Q: The target is the VapC9 PIN-like domain-containing protein from Nitrososphaerota.

Target sequence: MKVLFDASFLMLSAELGKDLISLAEDAIGEKIEPYILCDSIEELKAISKHRGKRASLAKVALKLAEKMTLIKLDLEEALEVDEKLLRASRMHGLILATIDSKLMKKARETGIPVLSVGRGLKIRLEGIIP

Starting binder sequence: SDEERRRERMLRLADLLLDAFIDYMINNGIQDWGPYLEEFLDRLENAESLEEQIEAFAELLSAVGGSDEEFERIIEEIRRQQ

Co-folded model of the target and the binder:
């Protein structure tokens, strides 16, 4: 099962101190092949350069991302990272893993399957799985 | 100033020790690493010397199962980077 993770999902894993990818594998009963955009790596790097707990959590998120397959989406310059995530998911047949409610809504509206984490660490998988 | 240089050295060492601690926990599959990370961040923030920072690292690395040999290897690697 191929899954594209955004920065928000990895930051949540860091904040909780838990490997959410492994939790998702257990809940779904399938192995996850994890992907991440280069743009999401850059978002995490920008956070990690500050001081404080959030920057330290971004360092954890970057470490979790080291085992993922990088996607570089070289599109026209006007696109935000959220739009790149949607495009990459569609282009590569990926499930989009995010906790950002606005991004989840956009993915649902465009037929991109979504992996999310709800209350009590409940793993949710929505849409038609490729 | 001498105080500013010391503060800069402490900030740099804290970053290197934090990176090493995170690397150890994730690479060794430590479960529920959150409380260890929170305690280490508190210890680093409250440390008043490089020696206190290194002591905090030694204690937290031991708490997650790191050996004295692993501690010494990591510290030597950090010293080589400086």
């Amino acid at each position: 099962m191929k899954v594209l993770f955004d920065a928000s999902f990895l930051m949540l894993s860091a904040e909780l101190g838990k490997d959410l990818i492994s939790l998702a594998e257990d809940a779904i009963g399938e192995k996850i092949e994890p992907y991440i955009l280069c743009d999401s790596i850059e978002e995490l790097k920008a956070i990690s350069k500050h001081r404080g707990k959030r920057a330290s959590l971004a360092k954890v998120a970057l470490k979790l991302a080291e085992k993922m397959t990088l996607i570089k989406l070289d599109l026209e310059e006007a696109l935000e990272v959220d739009e790149k995530l949607l495009r990459a998911s569609r282009m590569h047949g990926l499930i989009l893993a995010t906790i950002d409610s606005k991004l989840m809504k956009k993915a649902r509206e465009t037929g991109i399957p979504v992996l999310s984490v709800g209350r009590g660490l409940k793993i949710r998988l929505e849409g038609i799985i490729p | 100033s001498d105080e500013e240089r010391r503060r800069e050295r402490m900030l740099r060492l804290a970053d290197l020790l934090l990176d090493a601690f995170i690397d150890y926990m994730i690479n060794n599959g430590i479960q529920d690493w959150g409380p260890y990370l929170e305690e280490f961040l508190d210890r680093l923030e409250n440390a008043e010397s490089l020696e206190e920072q290194i002591e905090a690292f030694a204690e937290l690395l031991s708490a997650v199962g790191g050996s004295d040999e692993e501690f010494e290897r990591i510290i030597e690697e950090i010293r080589r980077q400086q």

A: Every structure and binding effect described here is predicted by computation rather than measured.

Q: The first mutant makes the binder swaps R7K, L11F, D19T and Q31R. In helix 1, L11 grazes the target's R51 and D19 forms a salt bridge with its K59. R7 and loop residue Q31 have no steady contact. What happens?

A: Predicted binding is improved, so this becomes the parent sequence, the base for further swaps. R31 forms a salt bridge with the target's D26, lies against its D19 and S22, and makes a backbone hydrogen bond with that D19. F11 packs against R51, T19 only brushes K59, and K7 stays clear. The arginine's reach to an acidic patch and the larger ring at 11 plausibly outweigh the lost salt bridge, though no swap is isolated.

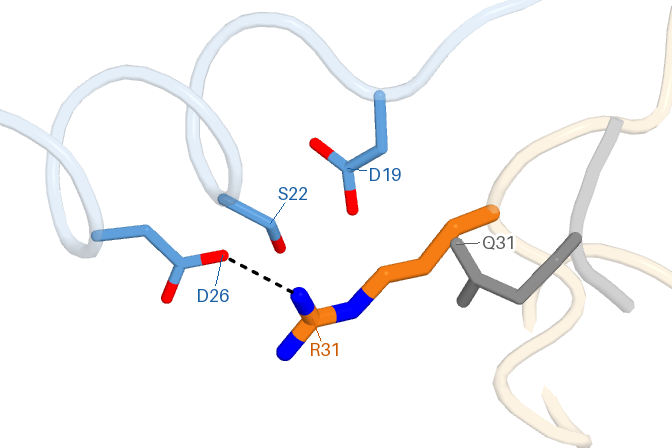
Q31R beside the target's D19, S22 and D26, with the old side chain gray, the new one orange and target residues blue. In every panel, a dashed line is a polar contact in that particular model; the discussion ignores those that don't recur across predictions.

Q: What about F11T with D32N? F11 rests on the target's R51, and D32, in the loop, pairs with its K18.

A: The mutant scores below the parent sequence in the predictions. T11 loses steady contact, and N32 offers K18 a hydrogen bond in place of a salt bridge. Lost packing, lost charge or both could be responsible.

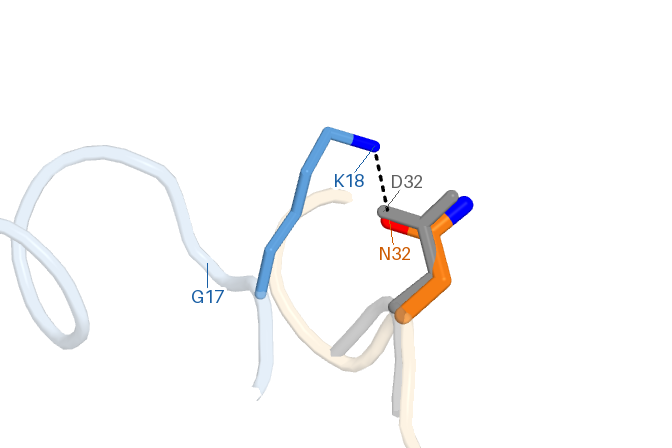
D32N with the target's G17 and K18.

Q: And F11V with D15E? F11 covers the target's R51, while D15, in helix 1, forms a salt bridge with its K59.

A: Predicted affinity is lower. Neither new residue holds a steady contact. Valine is probably too short to reach R51, and glutamate, despite keeping the charge, may place it poorly for K59.

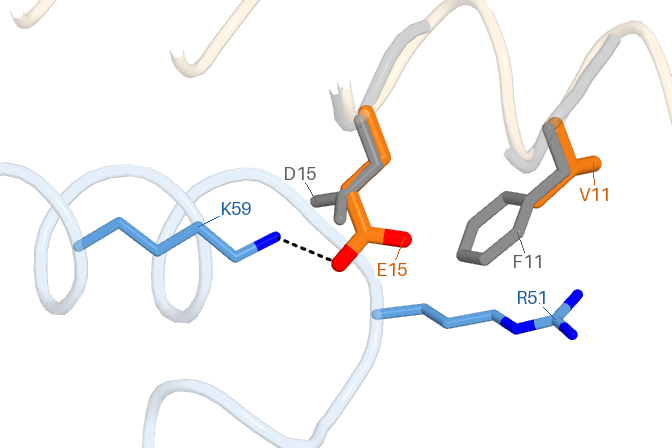
D15E and F11V with the target's R51 and K59.

Q: Take E8W, L18N, R31Y and L41Y. E8 has no steady contact, L18 grazes the target's S56, L41 in helix 2 packs against that serine, and R31 holds the target's D19, S22 and D26.

A: The modelled interaction gets much weaker, and no reliable pose emerges. Tyrosine cannot replace the arginine's salt bridge, which is one possible cause among these swaps.

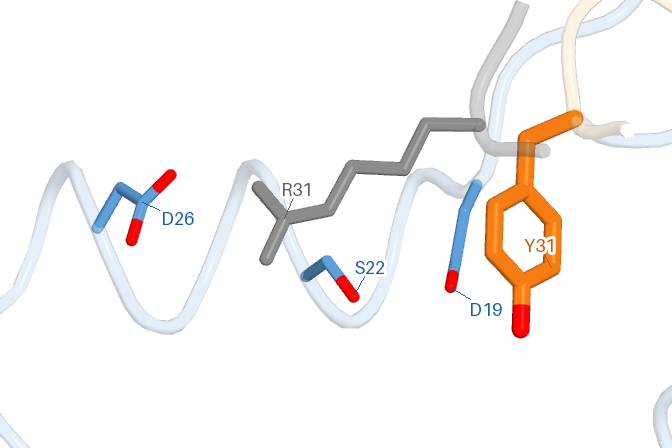
R31Y with the target's D19, S22 and D26.

Q: How do D32E and L41F fare? D32 pairs with the target's K18, and L41 leans on its S56.

A: Predicted binding is essentially unchanged, and the parent sequence stays. E32 keeps the salt bridge, while F41 touches the target's K53 as well as S56. Both positions seem to tolerate a larger residue of similar chemistry.

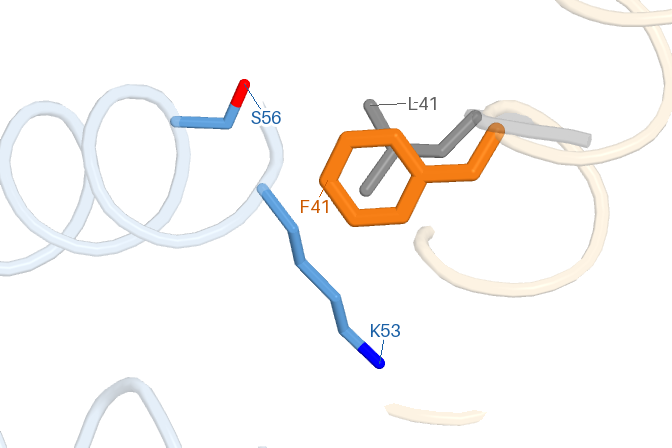
L41F with the target's K53 and S56.

Q: Next are F11W, I22Y, N27W and D32L. F11 sits on the target's R51, I22 in helix 1 packs against its V60 and K63, N27 brushes its K63 and K67, and D32 pairs with its K18.

A: Predicted affinity is far lower, with no dependable placement of the binder. The big rings may crowd helix 1 against the target, and leucine removes the charge facing K18, but these effects cannot be separated.

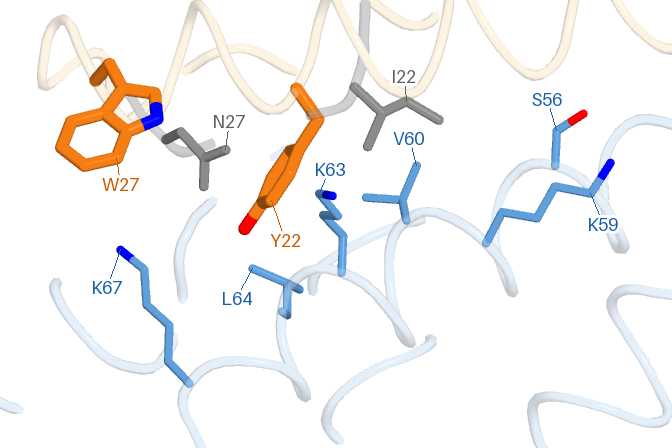
I22Y and N27W near the target's K59, V60, K63, L64 and K67.

Q: What do W33F and L37F do in helix 2? W33 lies against the target's G17, K18, D19, V60 and L64, with a backbone hydrogen bond to G17. L37 just reaches its L57 and V60.

A: The modelled interaction gets stronger, and both swaps enter the parent sequence. F33 keeps the backbone bond and the packing on G17, K18 and V60, while F37 settles against S56, L57 and V60. The binder's N27 also gains a hydrogen bond to the target's K63. A smaller ring at 33 beside a larger residue at 37 may fit the nonpolar surface around V60 better.

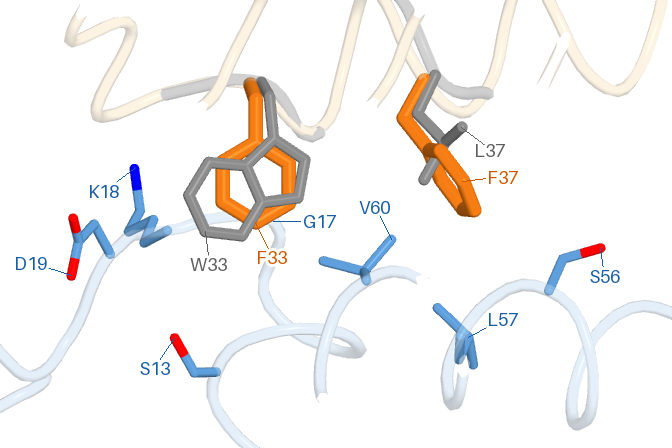
W33F and L37F with the target's G17, K18, D19, S56, L57 and V60.

Q: Then D15Q and F37I? D15 has its salt bridge with the target's K59, and F37 covers its S56, L57 and V60.

A: Predicted binding is sharply reduced. Q15 hardly meets K59, and I37 only grazes V60. The binder's N27 loses its hydrogen bond, and its D23 comes close to the target's like-charged E66. Giving up both a charge pair and the ring's packing probably outweighs a new contact between F33 and the target's D19.

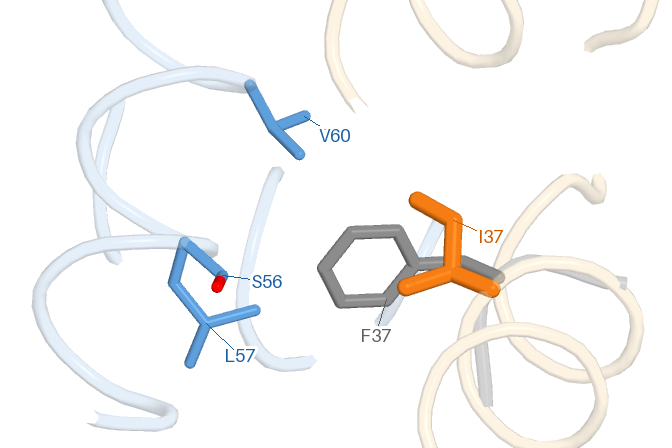
F37I with the target's S56, L57 and V60.

Q: Suppose F11V comes with D15S, replacing the residues that meet the target's R51 and K59.

A: The prediction scores far below the parent sequence. S15 hydrogen bonds to K59, but V11 has no steady contact. The binder's E8 loses a salt bridge it has with R51 in the parent sequence, and its D23 again nears the target's E66. A neutral hydrogen bond seems a poor substitute for what this stretch of helix gives up.

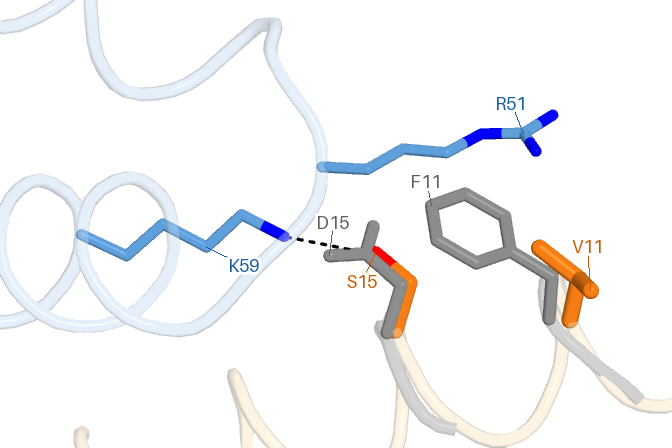
D15S and F11V with the target's R51 and K59.

Q: What of L18T and N28R in helix 1? L18 packs against the target's S56, and N28 has no steady partner.

A: Predicted affinity is higher, making this the parent sequence. The contacts do not explain why. T18 only skims S56, R28 has no steady contact, F37 leaves the target's L57, and the binder's E38 loses a salt bridge with the target's K53.

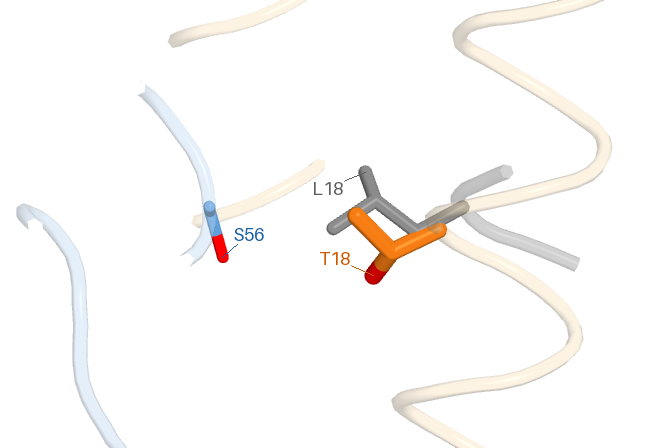
L18T with the target's S56.

Q: Consider F11L, R31K, F33Y and Q53L. F11 meets the target's R51, R31 its D19, S22 and D26, and F33 its G17, K18 and V60. The binder's Q53, in helix 3, has no steady contact.

A: The modelled interaction gets much weaker. K31 keeps only the backbone bond to D19. L11 still packs on R51, and Y33 retains the phenylalanine's contacts while adding a hydrogen bond to the backbone of the target's S13. Elsewhere, the binder's F37 and E38 regain their lost contacts, while its E8 and N27 lose their polar links. Lysine's failure to reproduce the arginine's side-chain contacts is a plausible cause, though it is not isolated.

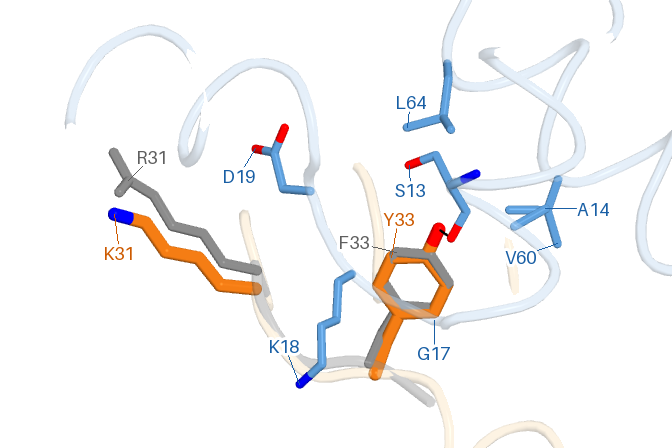
F33Y and R31K near the target's S13, G17, K18, D19 and V60.

Q: And F11L with I30M? F11 rests on the target's R51, and loop residue I30 has no steady contact.

A: Predicted binding holds about level, so the parent sequence is kept. L11 packs against R51, and M30 brushes the target's D19. The binder's E38 regains its salt bridge, while E8 loses its own and R31 stops packing on D19. Leucine appears adequate at 11, which points toward the other swaps in the previous mutant.

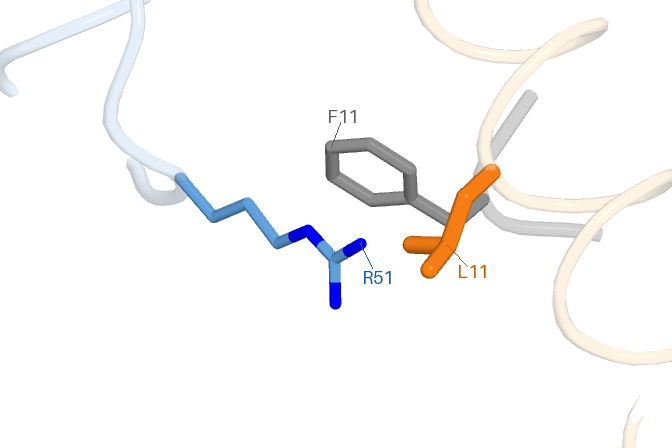
F11L with the target's R51.

Q: How about T19Q and E38N? The binder's T19 grazes the target's K59, and E38, in helix 2, has no steady contact.

A: Predicted binding is greatly reduced, and the pose becomes uncertain. Such sparse contacts do not account for the drop. Asparagine's weaker preference for helices might contribute, but that is speculation.

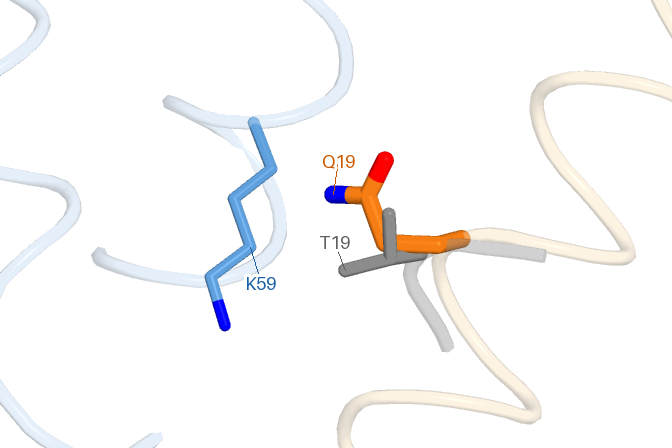
T19Q with the target's K59.

Q: What follows from R31K with F33Q? R31 engages the target's D19, S22 and D26, and F33 lies against its G17, K18 and V60.

A: Predicted affinity is much lower, without a trustworthy pose. Glutamine puts a polar group where a ring covered V60, and lysine lacks arginine's broad hydrogen-bonding tip. Either could unsettle this region.

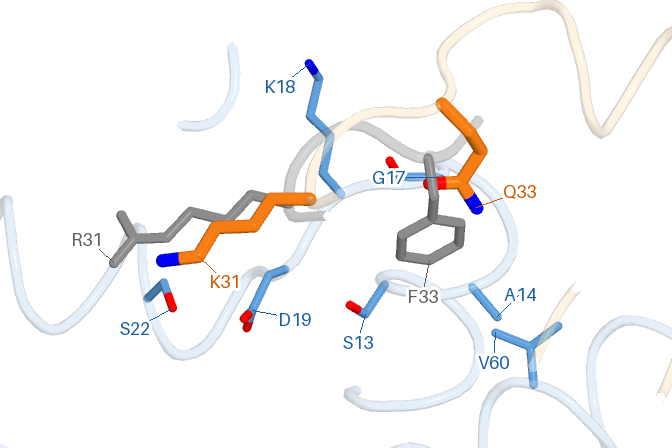
R31K and F33Q near the target's G17, K18, D19, S22 and V60.

Q: Another mutant has I22L, R31M, D32P and F37L. I22 packs against the target's K59, V60 and K63, and F37 against its S56 and V60. R31 and D32 form salt bridges with its D26 and K18.

A: This scores far below the parent sequence, and no convincing complex is predicted. The loop loses those charges, proline restricts its backbone, and the packing around V60 is altered, so several causes are plausible.

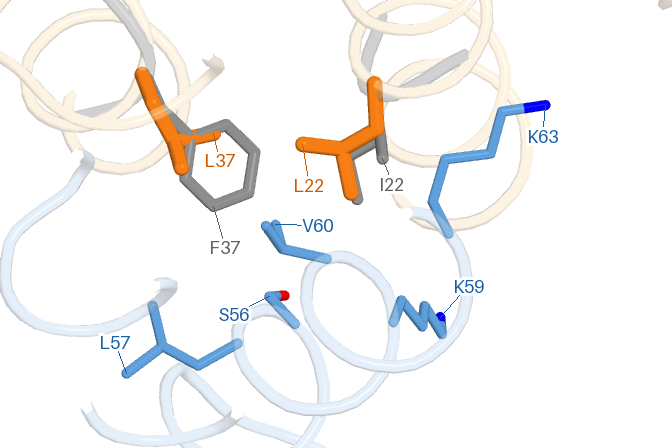
I22L and F37L, laid onto the parent sequence's pose, with the target's S56, L57, K59, V60 and K63.

Q: What about E8Y, F11E, I26W and F37I? E8 forms a salt bridge with the target's R51, and F11 packs against it. I26, in helix 1, rests on the target's K63 and L64, and F37 on its S56 and V60.

A: The modelled interaction gets far weaker, leaving no clear binding position. Tryptophan may be too bulky at 26, and the rings at 11 and 37 are gone. Any attraction between E11 and R51 apparently fails to compensate.

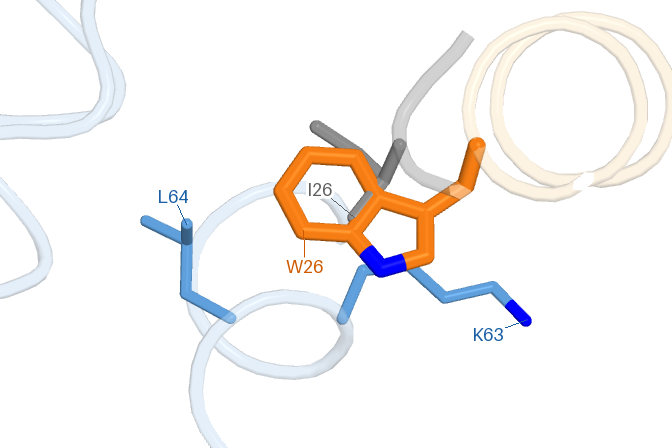
I26W with the target's K63 and L64.

Q: And E8R, R31P, F33V and G34N? E8 pairs with the target's R51, R31 holds its D19, S22 and D26, and F33 packs against its G17, K18 and V60. Both F33 and G34 make backbone hydrogen bonds with G17.

A: Predicted binding is heavily reduced, and the binder cannot be placed with confidence. R8 could repel R51, proline has no backbone NH to donate, valine covers less surface, and asparagine may crowd the close approach to G17. None can be singled out.

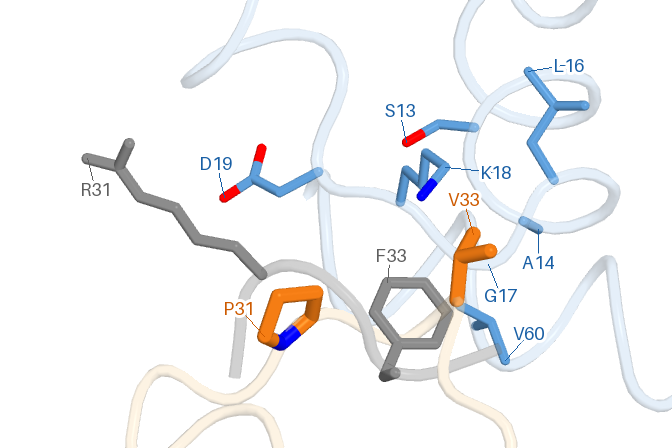
F33V and R31P, laid onto the parent sequence's pose, near the target's G17, K18, D19 and V60.

Q: Which design comes out best overall?

A: The one carrying R7K, L11F, L18T, D19T, N28R, Q31R, W33F and L37F. Its predicted binding is far better than the starting binder's, and its modelled interface is confident.

Final sequence: SDEERRKERMFRLADLLTTAFIDYMINRGIRDFGPYFEEFLDRLENAESLEEQIEAFAELLSAVGGSDEEFERIIEEIRRQQ

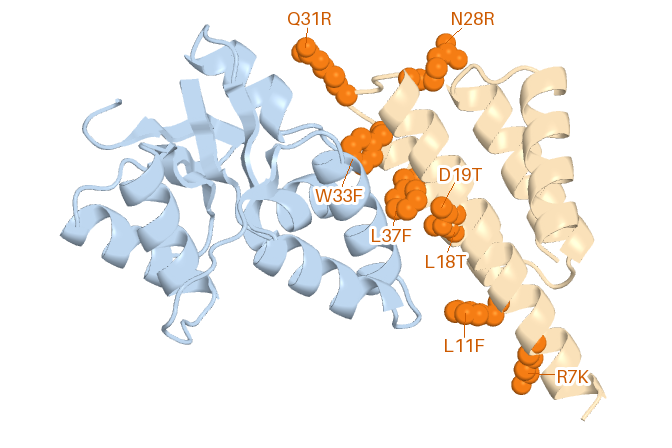
The whole final complex, with the target pale blue, the binder pale orange and side chains that differ from the start as orange spheres.

Q: What does this target want from a binder?

A: The predictions favor a nonpolar center edged with complementary charges. The binder's F33 and F37 cover the target's V60, with I22 and I26 along its K59, V60, K63 and L64. Leucine or phenylalanine at 41 meets the target's S56, and either at 11 packs against its R51. The backbone at 33 and 34 hydrogen bonds to the target's G17.

Around that center, they favor arginine at 31 for the target's D19, S22 and D26, aspartate at 15 for its K59, and either acid at 32 for its K18. The binder's E8 pairs with R51, while its D23 and N27 engage K63.

They disfavor replacing R31, even with lysine, changing D15, removing the charge at 32, putting threonine or valine at 11, dropping the rings at 33 or 37, and adding bulky aromatics at 22, 26 or 27. Because swaps always come in groups, these preferences are inferred from combinations.